A tryptophan sits in a loop of the target, beside a nonpolar patch of isoleucine and phenylalanine side chains. The target is a DUF3806 domain-containing protein from the Parcubacteria group, possibly just one domain of it.

Target sequence: MEQNQFRQYAQNQFRQYAQIHIDITKKSFGIDLGFDEKSILKLDDLIQEAWPDQPPTQIDNVILLFGSFLGEAIKQTLGGEWVQTEQGWGIKIGDATLMVFTKIKKRLLNGIEGSISYYYQITKGMLKNNFKDIIK

The starting minibinder has 79 residues: MTTYYLDADGRLTDDRNEDDLEAQKKVGRAMERGESNQELLEELYAASFAENGSTPEERKRRFRRFEEFKRRFGGFRYR

The two are predicted to dock like this:
Amino acid sequence: MEQNQFRQYAQNQFRQYAQIHIDITKKSFGIDLGFDEKSILKLDDLIQEAWPDQPPTQIDNVILLFGSFLGEAIKQTLGGEWVQTEQGWGIKIGDATLMVFTKIKKRLLNGIEGSISYYYQITKGMLKNNFKDIIK
Amino acid sequence: MTTYYLDADGRLTDDRNEDDLEAQKKVGRAMERGESNQELLEELYAASFAENGSTPEERKRRFRRFEEFKRRFGGFRYR
Repeated sequence: MEQNQFRQYAQNQFRQYAQIHIDITKKSFGIDLGFDEKSILKLDDLIQEAWPDQPPTQIDNVILLFGSFLGEAIKQTLGGEWVQTEQGWGIKIGDATLMVFTKIKKRLLNGIEGSISYYYQITKGMLKNNFKDIIK
Repeated sequence: MTTYYLDADGRLTDDRNEDDLEAQKKVGRAMERGESNQELLEELYAASFAENGSTPEERKRRFRRFEEFKRRFGGFRYR
């Protein structure tokens, strides 16, 4: 599979996984998530309600679907594209790639100290500074 | 050209981190295999949300109360 064809395939798959997250969250919590900032800011609360004491048993499955939603929502609110790097798939914005699946893993294992909302706000702040002040 | 990453702590880095790589590599393998059983994936995901023993009705009720609390007190309350 050519690199561009594989990237398009992967983008479609991540969108489908994100849609599963939306659909199952609707069934499980009665909330309507979308690819918007309001929904991203609910994700910490969802994790706290679903897994308050222990991470999910099928953690790899949760990382895949939840991370796909986070990545797709970041892409649609802040821009960027799904890319495959030496460190895996993430959302490339400017010169940086956001490691969204590892972000979900950390939130699941470390609780509120791994806040998704904080990660999103940091990303927004870095975009306003064009990452230049931080890379120096 | 150096590739930069925004790691799970919100730090911009060009360093490798083995813990960061495990989750990313597992997703990569899943993408290469092409997950084909959507119904099973949905069942496992729903089961993951039910692991704490709560019912969907209990989860809906708790989350609605939390959202109502936030609305009444001007948004997200820290703590």

Every structure here, and every gain, loss or lack of change, is estimated by computation rather than measured. Each step makes substitutions in the template, the best binder so far.

## Step 1: Glu67

Glutamine in place of Glu67 is predicted to be harmless. In the binder's third helix, a like-charge encounter with target Asp45 becomes a hydrogen bond. The pairing looks better but brings no advantage, so the template stays.

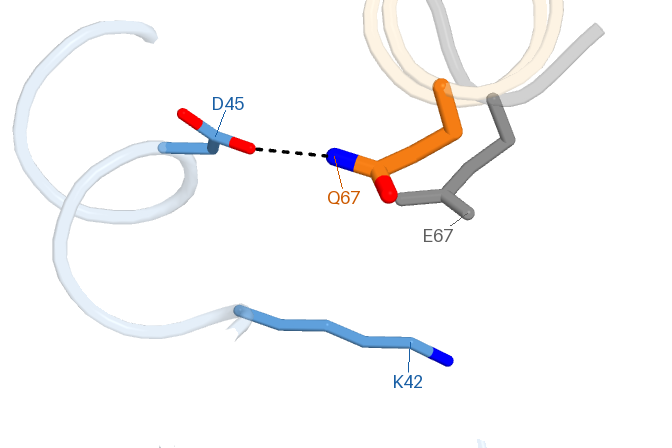
Glutamine in place of Glu67 near target Lys42 and Asp45, with the old side chain gray, the new orange and target residues blue. Only one of the repeated predictions is pictured each time, with dashes for its possible hydrogen bonds; the text counts only contacts that most of the models share.

## Step 2: Gln24 and Val27

With tyrosine in place of Gln24 and phenylalanine in place of Val27, predicted binding is weaker. In the first helix, Gln24 hydrogen-bonds to the backbone of target Trp89, Phe101 and Thr102; tyrosine reaches target Gln84 instead. Phenylalanine keeps target Leu64 but loses Phe14 and Phe101. Either ring may be too bulky, and neither is kept.

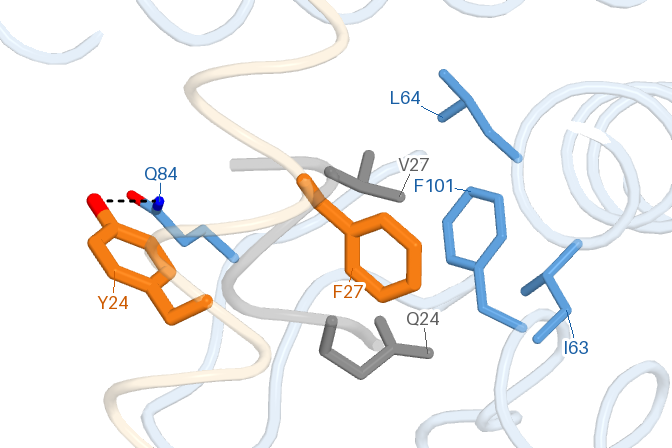
Tyrosine and phenylalanine in place of Gln24 and Val27 near target Leu64, Gln84 and Phe101, with the old binder overlaid on the new pose.

## Step 3: Arg16

Valine in place of Arg16 is predicted to be helpful. This loop arginine only grazes target Gln87, whereas valine rests against target Met99, plausibly a better match for a compact nonpolar group. Binder Asp20 also gains a salt bridge to target Lys106. Val16 enters the template.

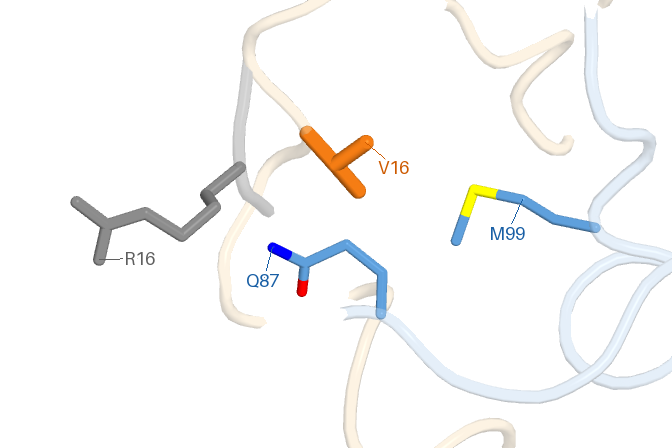
Valine in place of Arg16 near target Gln87 and Met99.

## Step 4: Leu21 and Glu42

Methionine in place of Leu21, with aspartate in place of Glu42, weakens predicted binding. Position 21 still meets target Gln87, but in the second helix the shorter aspartate hardly reaches target Ile20 and Ile24, where glutamate packs. Neither substitution is isolated, and both are dropped.

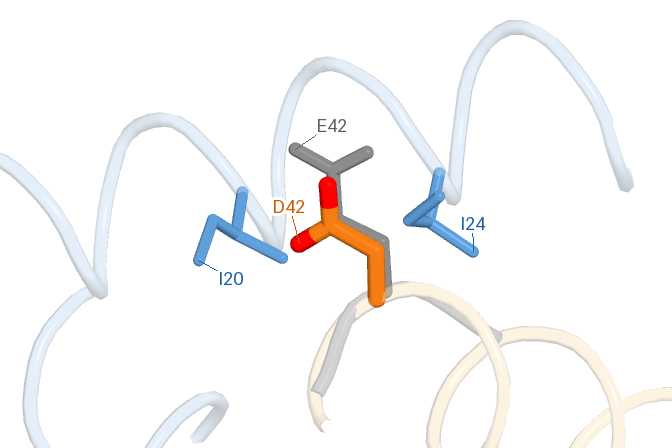
Aspartate in place of Glu42 near target Ile20 and Ile24.

## Step 5: Leu12

Alanine in place of Leu12 is predicted to be harmful. From the second strand, leucine touches target Phe131 and Ile134; alanine meets Ile134 and Ile135 but misses the ring. A methyl group probably covers this nonpolar patch poorly, and leucine stays.

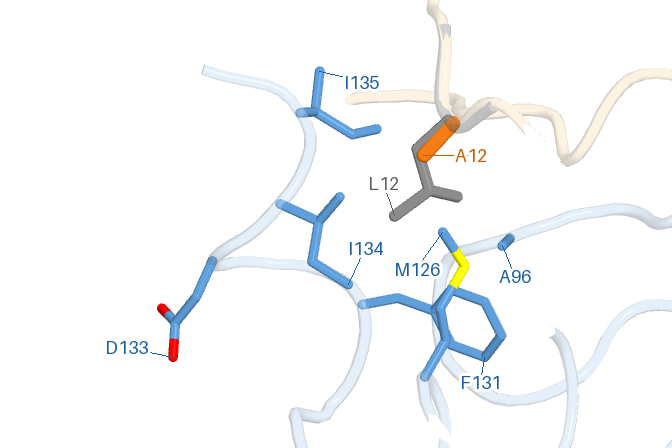
Alanine in place of Leu12 near target Phe131, Ile134 and Ile135.

## Step 6: Leu44

Histidine in place of Leu44 leaves predicted binding about the same. This second-helix position trades a glancing contact with target Asn61 for packing against target Gln58, and the template is unchanged.

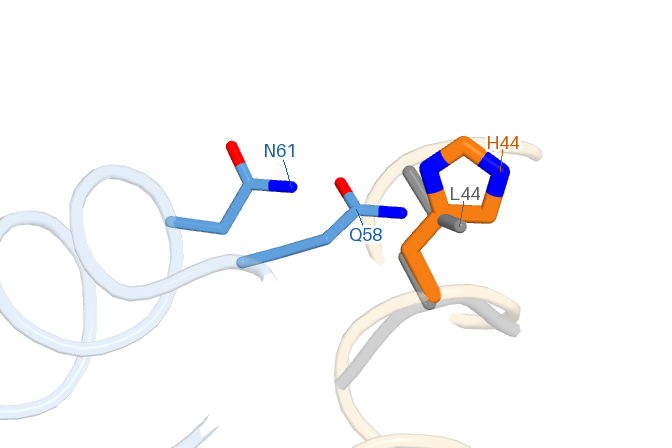
Histidine in place of Leu44 near target Gln58 and Asn61.

## Step 7: Gln24

Tyrosine in place of Gln24, now alone, gives weaker predicted binding. The ring lies against target Gln87, Gly88, Trp89 and Met99, but glutamine's hydrogen bonds to target Trp89, Phe101 and Thr102 disappear. Packing apparently cannot replace an amide that both donates and accepts hydrogen bonds. Gln24 stays.

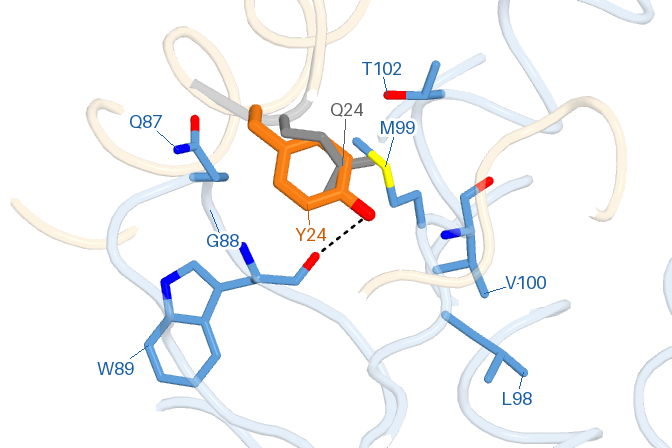
Tyrosine in place of Gln24 near target Gln87, Trp89, Met99 and Thr102.

## Step 8: Met31 and Tyr45

Predicted binding is much weaker with leucine in place of Met31 and tryptophan in place of Tyr45. In the first helix, leucine exchanges target Ala10 for Trp89. In the second, Tyr45 hydrogen-bonds to target His21 and nestles among Ile24, Val62 and Leu65; tryptophan keeps only Ile24 and turns toward target Asp23 and Lys27. The larger ring may not fit, though leucine could share the blame. Both are discarded.

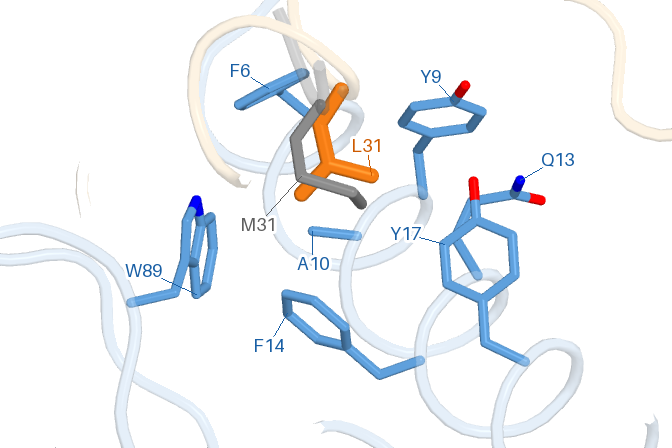
Leucine in place of Met31 near target Ala10, Gln13, Phe14 and Trp89.

## Step 9: Lys60

Serine in place of Lys60 is predicted to be harmless. This third-helix lysine lies along target Phe29 and Gly30. Serine loses the glycine contact but hydrogen-bonds to the phenylalanine's backbone, perhaps an even trade. The template keeps lysine.

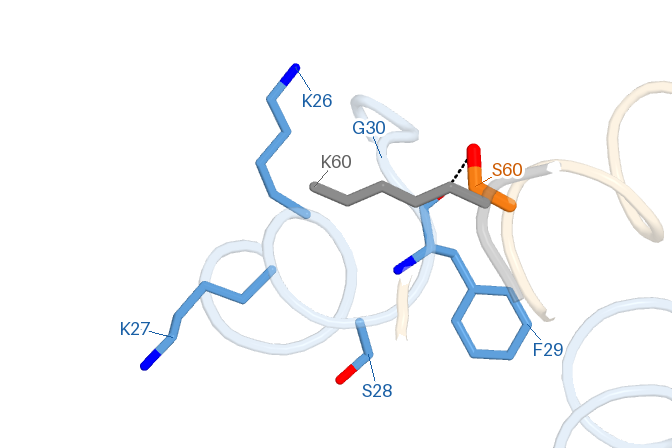
Serine in place of Lys60 near target Phe29 and Gly30.

## Step 10: Glu51 and Arg59

Together, serine in place of Glu51 and proline in place of Arg59 are predicted to be harmful. The loop glutamate's hydrogen bonds to target Thr57 vanish, as do arginine's bond to the target Ser28 backbone and its packing against Phe29. Either loss could matter, and proline may also disturb the third helix. Neither is adopted.

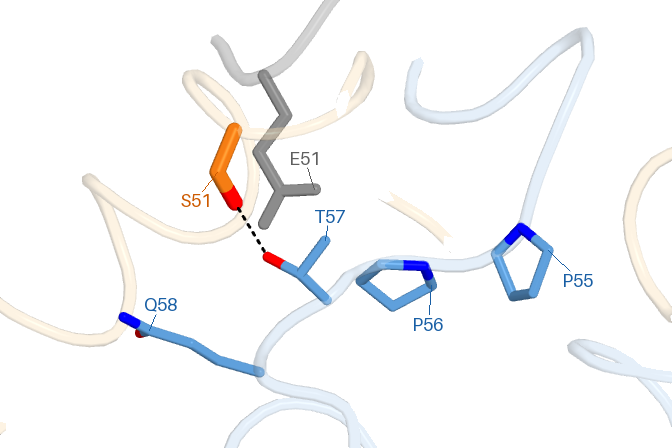
Serine in place of Glu51 near target Pro56 and Thr57.

## Step 11: Lys25 and Lys26

Glycine in place of Lys25 and arginine in place of Lys26 make little predicted difference. In the first helix, Lys25 has only a faint contact with target Gln87 to lose, while arginine preserves the salt bridge to target Asp60. The template stands.

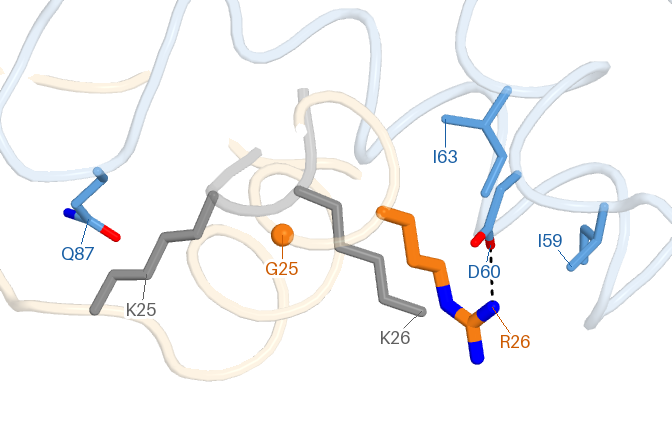
Glycine and arginine in place of Lys25 and Lys26 near target Asp60 and Gln87.

## Step 12: Tyr5 and Phe49

With asparagine in place of Tyr5 and leucine in place of Phe49, predicted binding is far weaker. On the first strand, asparagine keeps target Met99 but loses Thr85, Gln87 and Thr97. On the second helix, leucine keeps target Phe29 and the loop tryptophan, Trp51, but loses Ile24, Ser28 and Ala50. Lost aromatic surface is a likely cause, at either position or both, and both rings stay.

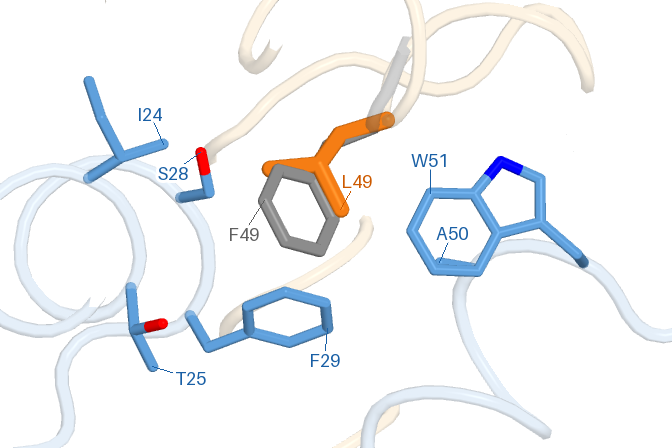
Leucine in place of Phe49 near target Ile24, Phe29 and Trp51.

## Step 13: Asp14 and Asn52

Threonine in place of Asp14 and glycine in place of Asn52 are predicted to be harmless. The original loop residues merely brush the target, at Lys136 and around Ala50 respectively, and their replacements make no lasting contact. Neither is carried forward.

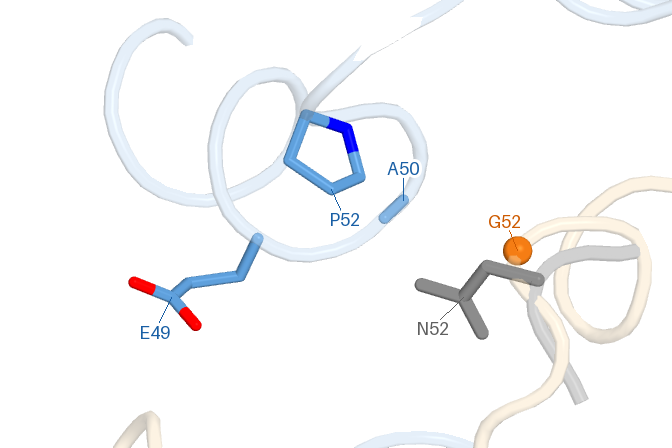
Glycine in place of Asn52 near target Glu49, Ala50 and Pro52.

## Step 14: Leu6 and Gln24

Glutamine in place of Leu6, with asparagine in place of Gln24, makes predicted binding weaker. Position 6 keeps its backbone pairing and gains a hydrogen bond to target Thr123, but loses packing against target Ile122 and Met126. The shorter amide at 24 misses the target Phe101 backbone. Either polarity in a greasy pocket or reduced reach could be responsible, and the pair is dropped.

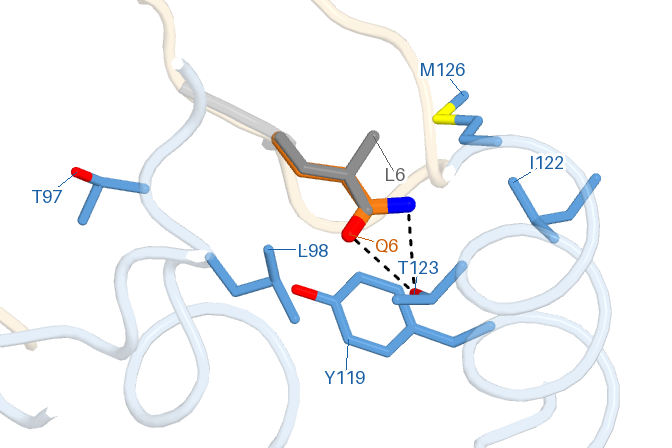
Glutamine in place of Leu6 near target Leu98, Tyr119, Thr123 and Met126.

## Step 15: Lys60

Arginine in place of Lys60 leaves predicted binding essentially level. Both long, positive side chains lie against target Phe29 and Gly30, and the template is retained.

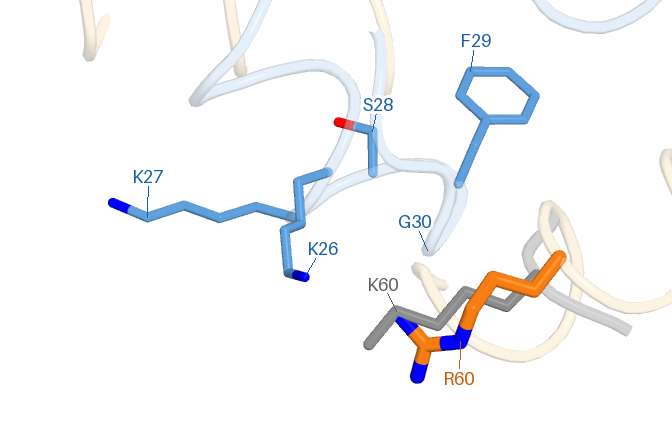
Arginine in place of Lys60 near target Phe29 and Gly30.

## Step 16: Ser36

Glutamate in place of Ser36 is predicted to be harmless. At the end of the first helix, serine skims target Gln13 and Tyr17, and glutamate finds no steady partner. The position seems peripheral, and serine stays.

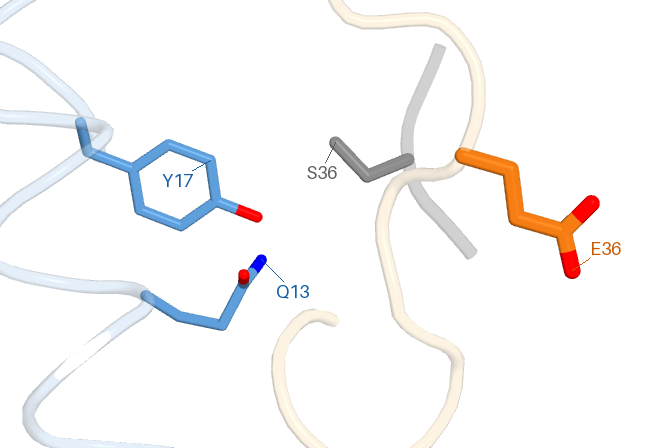
Glutamate in place of Ser36 near target Gln13 and Tyr17.

## Step 17: Asp20 and Ser48

Glutamate in place of Asp20 and phenylalanine in place of Ser48 are together predicted to be very harmful. Glutamate loses the salt bridge to target Lys106. Position 48 loses its backbone hydrogen bond to target Trp51 as the ring settles among target Ile24, Phe29, Trp51 and Phe66. Farther along, the second helix loses contacts with target Tyr17 and Ile20, suggesting that the ring displaces it, although its effect is not isolated. Neither is kept.

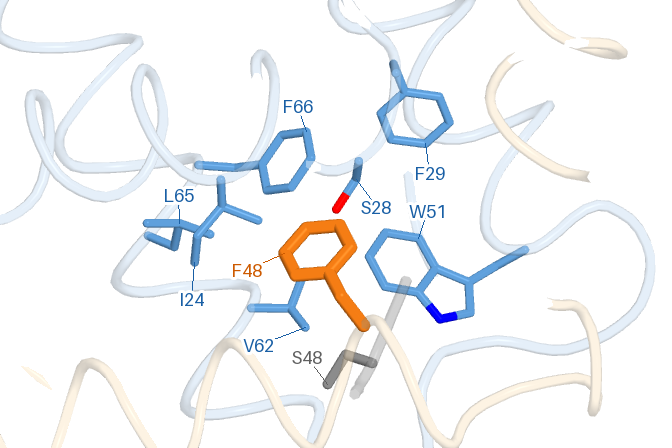
Phenylalanine in place of Ser48 near target Ile24, Phe29, Trp51 and Phe66.

## Step 18: Asp20 and Lys26

With asparagine in place of Asp20 and aspartate in place of Lys26, predicted binding is stronger. Asparagine gives up the salt bridge to target Lys106, but hydrogen-bonds to target Gln87 and Thr102 and touches Met99, which binder Val16 releases. Position 26 switches its salt bridge from target Asp60 to Lys105 and adds packing against Ile63. The rearranged polar network may seat the first helix better, though neither substitution can claim the credit alone. Both join the template.

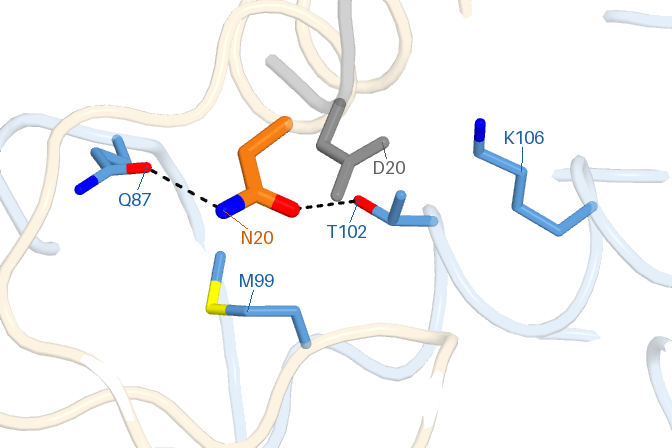
Asparagine in place of Asp20 near target Gln87, Met99, Thr102 and Lys106.

## Step 19: Gln38 and Glu42

Leucine in place of Gln38 and alanine in place of Glu42 leave predicted binding about unchanged. Leucine keeps target Ile20 and adds Gln16 and Tyr17, while alanine nearly loses target Ile20 and Ile24. These second-helix effects may cancel, and the template stays.

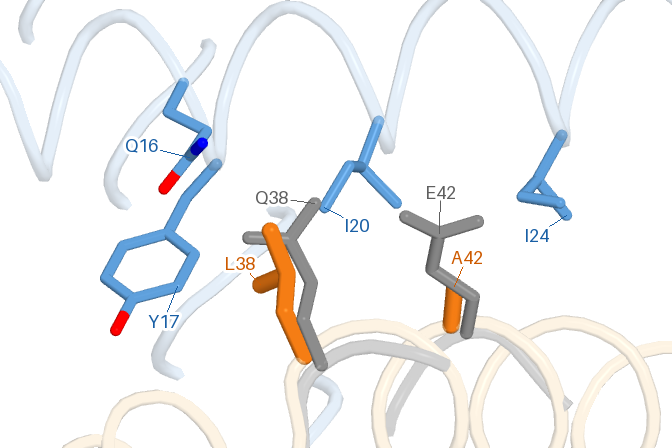
Leucine and alanine in place of Gln38 and Glu42 near target Gln16, Tyr17, Ile20 and Ile24.

## What the target wants

The best design comes from step 18 and carries Val16, Asn20 and Asp26. Its predicted binding is much stronger than the starting design's, and its interface is modelled with confidence.

Final sequence: MTTYYLDADGRLTDDVNEDNLEAQKDVGRAMERGESNQELLEELYAASFAENGSTPEERKRRFRRFEEFKRRFGGFRYR

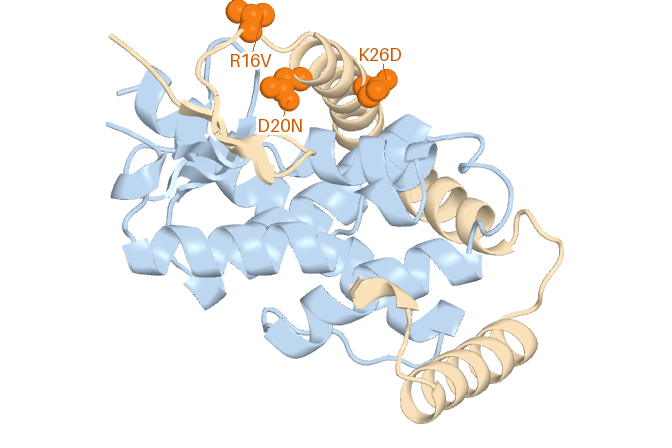
The final complex, with the target pale blue, the binder pale orange and side chains that differ from the start as orange spheres.

The predictions favor a binder strand paired with the backbone of target Thr97 and Met99, with leucines at binder positions 6 and 12 covering the nonpolar surface nearby. Along the first helix they favor well-placed polar groups: glutamine at 24, bonded to the target Trp89 backbone, and Asn20 together with Asp26. At loop position 16, valine is preferred to arginine.

Binder Tyr5, Tyr45 and Phe49 appear to supply important aromatic packing, and Glu51 and Arg59 useful hydrogen bonds, though this evidence comes from paired substitutions. Binder positions 36, 44, 60 and 67 tolerate the replacements tried.

The predictions disfavor tyrosine at 24, trimming Leu12, and combinations that shrink the aromatic contacts or add bulk at 45 or 48. Extra packing appears to be a poor bargain when it costs established hydrogen bonds and neighboring contacts.